Substitutions in a minibinder against HEAT repeat-containing taxis protein F

The target was HEAT repeat-containing taxis protein F from Methanocorpusculum.

Target sequence: MISIPPEYLILLRSKDKEDRRLAAEKLGAAGPAAIEAVRSLLTDPEWRLRYCAAEIIGFTAEPAGIPLLTPLLSDEKDHVRYMAVKSLGRCGTMELEPVISPMLNDENPFVRRIAAWVLSGWKI

Starting binder sequence: MTIEELEERIEELKEALKDLKEMIKEIKRDRQKLIDLGSDSWGIDDWIDALADDIKRSKERYERLERMLAEAKRQYEAKR

The predicted pose of the binder on its target:
């Protein structure tokens, strides 16, 4: 397994949310290598790991993240759907409007709000 | 972007910020009740953190749009 240093993957499990966010940002700065390192987490049974993987891919801002994040728009966990929308906003452009617009009707109000935020940001 | 488009985006963002601030207040107020009803506290705290981050990012976008509006107005006045 070619992977990012294990201490960052361990830090993703920290009880401190700022530690987890920092680890995700550091991992995201590694670009495509980070995407490969977390790919399997996108289907993990634990929603927290799916959420972290989505966030990391978003921080890479790589278009290669788009096909990996898009299936998460249908995830059973509302937190994961929220992060998928947010991260697609970072990786994609206004060409994704047809993919994001249905999320304006998501049952969860946070998902609806982040979808609107992403769409409005692409107009700028 | 035109001055009018910038003004519209800024107003929409001000309303969104107001709504975000109200939403985070409501979740914080109701946090213990939701936990007592069986909600996962970790998930609730993640929503509070997400809203706080969204407020921060929205303020940054608001400031950027205000700078763009000021520049657009300056350019319009210079052409008159």

Every structure and effect described here was computed, and none was measured.

1. Tyrosine in place of Asp46, in the binder's second helix, made predicted binding much stronger. The aspartate had formed a salt bridge with target Arg20, whereas the tyrosine lay against target Trp47, Arg48, Tyr51 and His79. An aromatic ring probably gained more from this largely aromatic patch than a short acid had from an ion pair. This variant became the template, the design on which further substitutions were made.

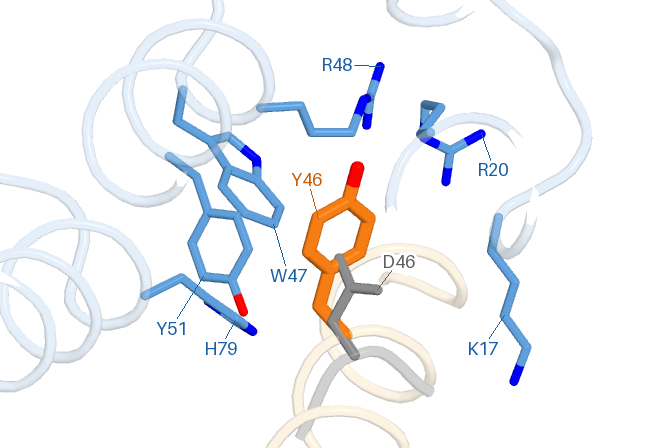
Tyrosine (orange, new) in place of binder Asp46 (gray, old), with target Arg20, Trp47, Arg48, Tyr51 and His79 in blue. Only one of the repeated predictions is pictured each time, with dashes for its possible hydrogen bonds; the text follows the consensus of the predictions, so the two can differ.

2. Leucine in place of Ser58, also in the second helix, weakened predicted binding. The serine's hydrogen bond to target Trp117 gave way to nonpolar contact with Trp117 and Ile124. Among other shifts, binder Arg57 lost contact with that tryptophan and binder Arg61 lost its hydrogen bond to the tryptophan's backbone. The added packing apparently did not repay these losses, and Ser58 was kept.

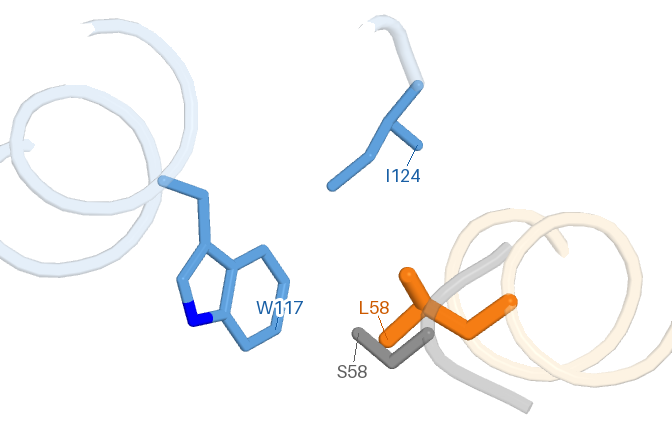
Leucine in place of binder Ser58, with target Trp117 and Ile124.

3. With aspartate in place of Arg64, further along the same helix, predicted binding was much weaker. The arginine had only grazed target Ile124, and the aspartate made no lasting contact, so the contacts did not explain a loss this large. The template kept Arg64.

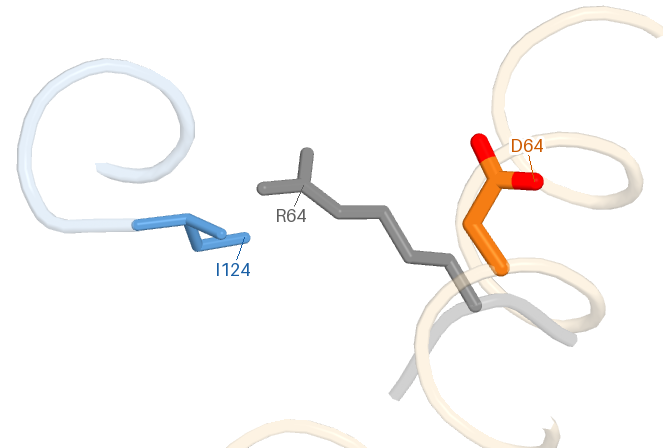
Aspartate in place of binder Arg64, with target Ile124.

4. Lysine in place of Arg29, together with aspartate in place of Tyr46, gave much weaker predicted binding. Position 29, in the first helix, had no steady contact with either side chain. Asp46 only brushed the patch that tyrosine had covered, and binder Asp54 lost its salt bridge to target Lys86. Given variant 1, removal of the tyrosine was the likely cause. Neither substitution was retained.

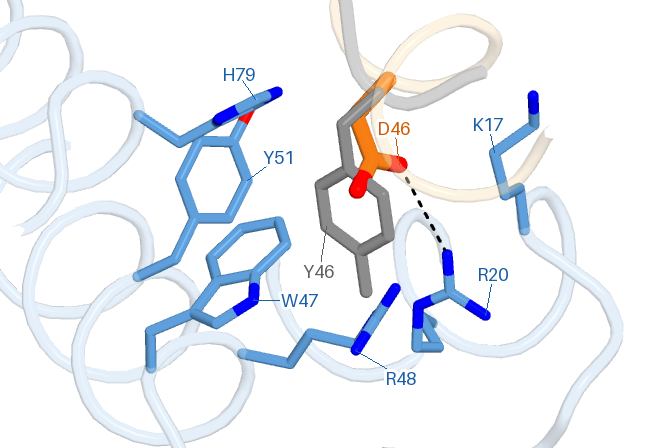
Aspartate in place of binder Tyr46, with target Lys17, Arg20, Trp47, Arg48, Tyr51 and His79.

5. Glycine in place of Asp54, in the middle of the second helix, left predicted binding about the same. The aspartate had touched and hydrogen-bonded to target Tyr82 and paired with target Lys86, and glycine did none of this. Binder Tyr46 gained a hydrogen bond to target Arg20, but other contacts were lost. Asp54 may have contributed little overall, since polar contacts must repay the cost of shedding water. The template was unchanged.

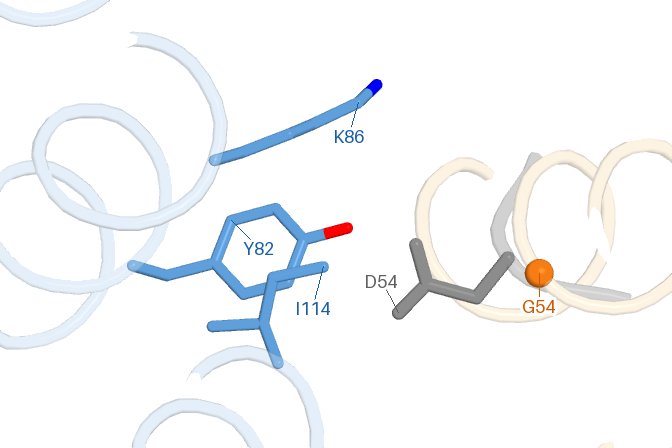
Glycine in place of binder Asp54, with target Tyr82, Lys86 and Ile114.

6. Aspartate in place of Tyr46 was combined with phenylalanine in place of binder Trp47, and predicted binding was much weaker. In the template, this tryptophan lay against target Asp78, His79, Tyr82, Asn108 and Phe110 and hydrogen-bonded to His79. The variant could not be placed reliably on the target, so its contacts were unknown. Phenylalanine is smaller and lacks the indole NH, but its effect could not be separated from the loss of Tyr46. The pair was dropped.

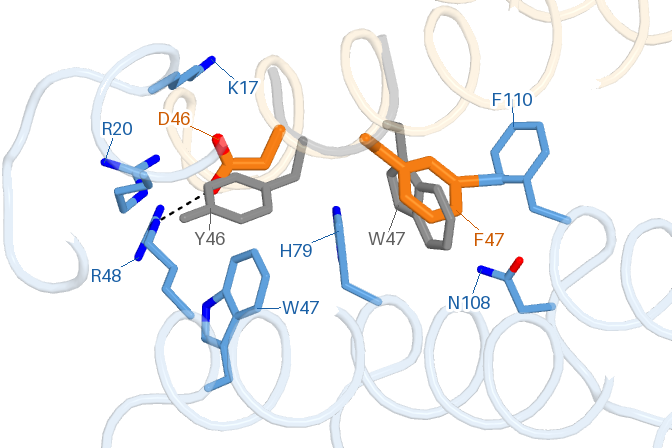
Aspartate and phenylalanine in place of binder Tyr46 and Trp47, with target Arg20, Trp47, Arg48, His79, Asn108 and Phe110.

7. Leucine in place of Trp42 and asparagine in place of Arg57, both in the second helix, together strengthened predicted binding. Leucine preserved the tryptophan's contact with target Arg48. Asparagine still touched target Trp117, but removed a positive charge that had sat close to target Arg21, Lys86 and Arg90. Relief of that repulsion was a plausible reason, although neither substitution was tested alone. Both entered the template.

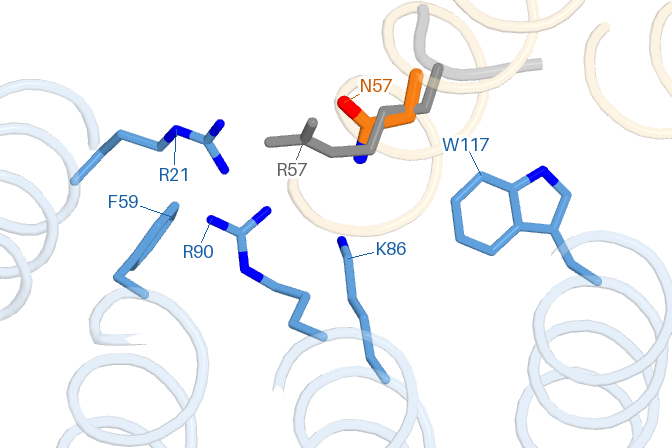
Asparagine in place of binder Arg57, with target Arg21, Lys86, Arg90 and Trp117.

8. Leucine in place of binder Trp47, with serine in place of Asp53, made predicted binding much weaker. The modelled complex was too uncertain to read new contacts from. Leucine could not supply the tryptophan's broad ring or its hydrogen bond to target His79, and serine lacked the charge behind Asp53's salt bridges to target Arg21 and Lys86. Either loss could have mattered, and the template stayed as it was.

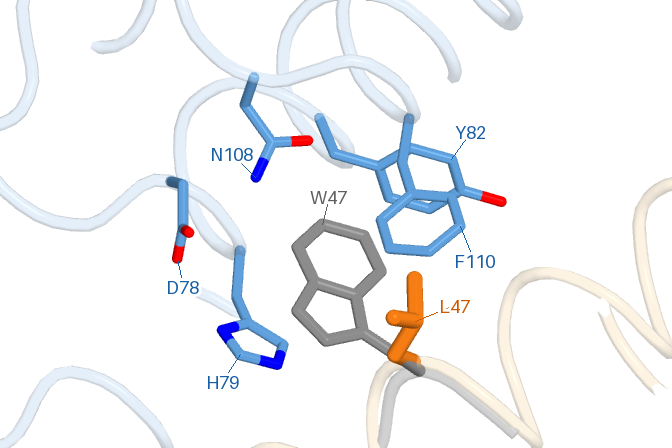
Leucine in place of binder Trp47, overlaid on the template's pose, with target Asp78, His79, Tyr82, Asn108 and Phe110.

9. Tryptophan in place of Ala50, in the second helix, gave much weaker predicted binding. Alanine had rested against target Tyr82. Tryptophan hydrogen-bonded to that residue and also reached target Phe110 and Arg113, but binder Asp54 lost its packing and salt bridge, and binder Ser58 its hydrogen bond. The large ring probably disturbed the close fit of the helix, so alanine was kept.

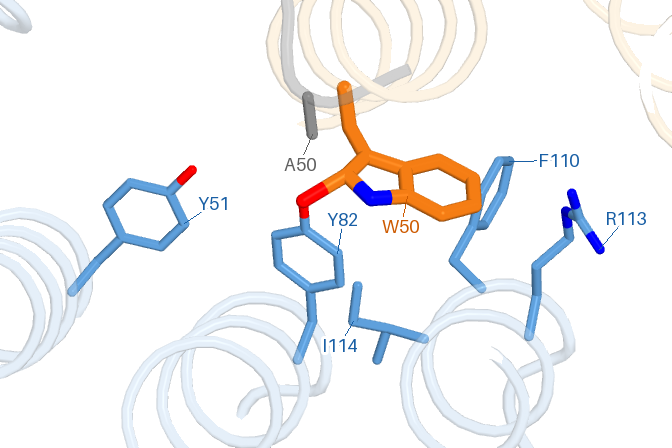
Tryptophan in place of binder Ala50, with target Tyr82, Phe110 and Arg113.

10. With proline in place of Asp54 and valine in place of Arg61, predicted binding was much weaker. No dependable arrangement of the complex emerged. Arg61 had lain against target Trp117 and Ile124 and hydrogen-bonded to target Ser120 and the Trp117 backbone, bonds that a valine side chain cannot make. Since glycine had been tolerated at position 54, any harm from proline more likely came from distorting the helix. The two effects were not separated, and neither substitution was kept.

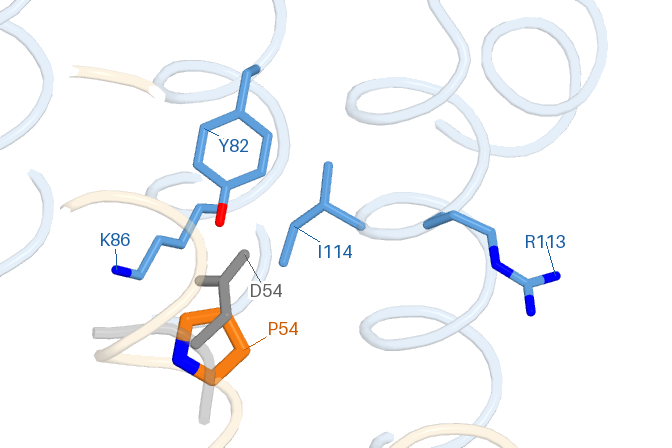
Proline in place of binder Asp54, with target Tyr82, Lys86, Arg113 and Ile114.

11. Isoleucine in place of Leu51, in the second helix, made little difference to predicted binding. Both side chains touched target Phe110, which suggested that this nonpolar contact accepted either shape. Leucine stayed in the template.

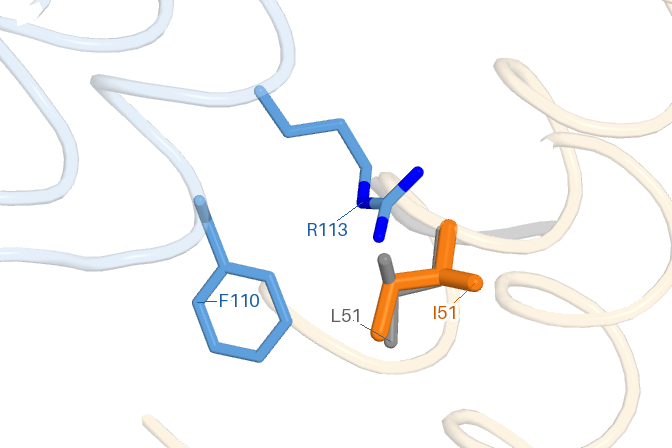
Isoleucine in place of binder Leu51, with target Phe110 and Arg113.

12. Threonine in place of Gly43, early in the second helix, left predicted binding essentially unchanged. The backbone hydrogen bond to target His79 persisted, as it did not require a particular side chain. Threonine also leaned against that histidine, to no evident benefit, and glycine was retained.

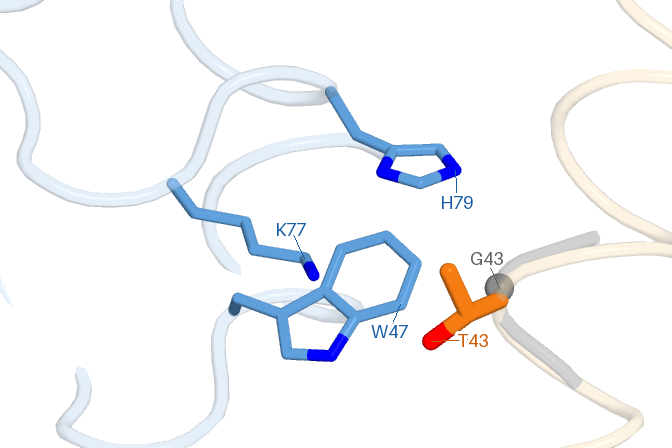
Threonine in place of binder Gly43, with target Trp47, Lys77 and His79.

13. Histidine in place of Asp53 and tyrosine in place of Arg61 together weakened predicted binding greatly. Histidine touched target Arg21 but lost the salt bridges to it and to Lys86. Tyrosine only skimmed target Trp117 and Ile124, without the arginine's hydrogen bonds, and binder Asn57 and Ser58 also lost their interactions with Trp117. Polar contacts had thus gone at both sites, and neither substitution could be blamed alone. The pair was set aside.

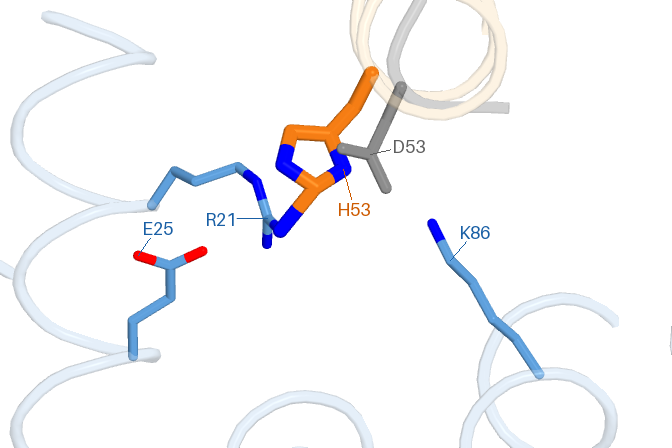
Histidine in place of binder Asp53, with target Arg21, Glu25 and Lys86.

14. Aspartate in place of Asn57 gave about the same predicted binding as the template. It kept the contact with target Trp117 and formed a salt bridge with target Lys86. However, binder Asp53 exchanged Lys86 for target Lys17 and came near the like charge of target Glu55, while binder Asp49 lost its bridge to Lys17. The extra acid seemed mainly to redistribute ion pairs, and Asn57 remained.

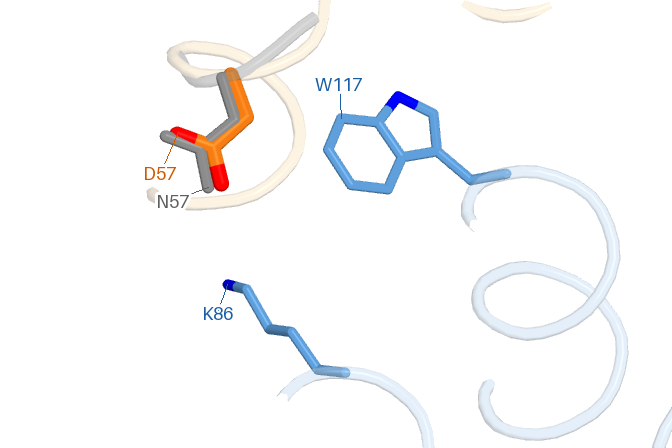
Aspartate in place of binder Asn57, with target Lys86 and Trp117.

15. Lysine in place of Asp49, in the second helix, made predicted binding much weaker. The aspartate had formed salt bridges with target Lys17 and Arg20, whereas lysine made only glancing contact with target Arg21. Binder Asp53 also lost its bridge to target Lys86. A positive charge was probably ill suited to this basic surface, and the template kept Asp49.

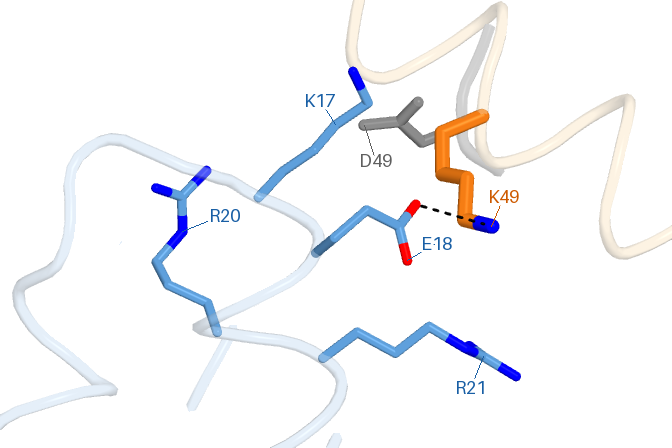
Lysine in place of binder Asp49, with target Lys17, Glu18, Arg20 and Arg21.

16. Leucine in place of Asp45, in the second helix, made predicted binding stronger. Neither residue was in steady contact with the target, so the effect appeared indirect. In the first helix, binder Met23, Ile27 and Asp30 gained contacts with target Trp117, Arg113 and Phe110, respectively, while some others, including that of binder Tyr46 with target His79, disappeared. Leucine favors a helix more than aspartate does and may have steadied the binder, but the contacts did not establish a cause. Leu45 joined the template.

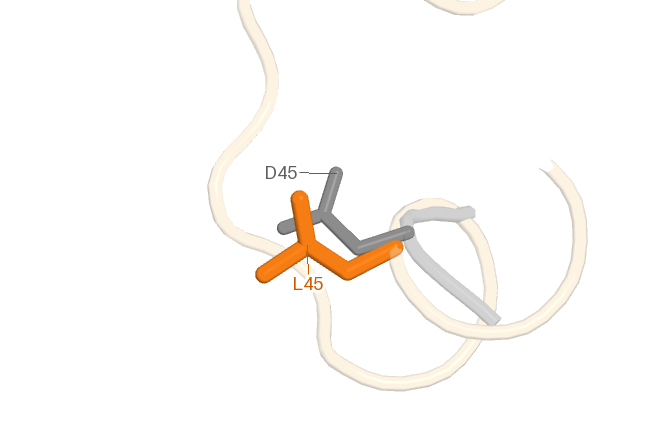
Leucine in place of binder Asp45, with no target residue near enough to be drawn.

Variant 16 was the best design overall, with a confidently modelled interface and much stronger predicted binding than the start. It carried leucine in place of both Trp42 and Asp45, tyrosine in place of Asp46 and asparagine in place of Arg57.

Final binder sequence: MTIEELEERIEELKEALKDLKEMIKEIKRDRQKLIDLGSDSLGILYWIDALADDIKNSKERYERLERMLAEAKRQYEAKR

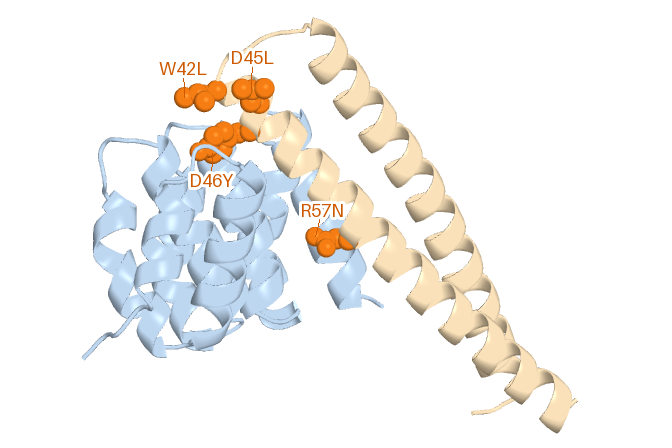
The final complex, with the target in pale blue, the binder in pale orange and the side chains that differ from the start as orange spheres.

Against this target, the predictions favored an interface carried mainly by the binder's second helix. The clearest preference was for tyrosine over aspartate at position 46, facing target Trp47, Arg48 and Tyr51. They also favored an acid at 49 near target Lys17, a small residue at 50 against target Tyr82, and a small hydrogen-bonding residue at 58 beside target Trp117. Binder Trp47, Asp53 and Arg61 seemed worth keeping for aromatic packing, charge pairing and hydrogen bonding, respectively, although each was changed only alongside another residue. Leu45 and Arg64 were preferred over aspartate despite little or no direct contact.

Position 57 accepted a neutral or acidic side chain, and Thr43, Ile51 and Gly54 were tolerated without gain. The predictions argued against bulk at 50 and 58, against positive charge facing the target's basic residues at 49 and perhaps 57, and, less certainly, against proline within the binding helix.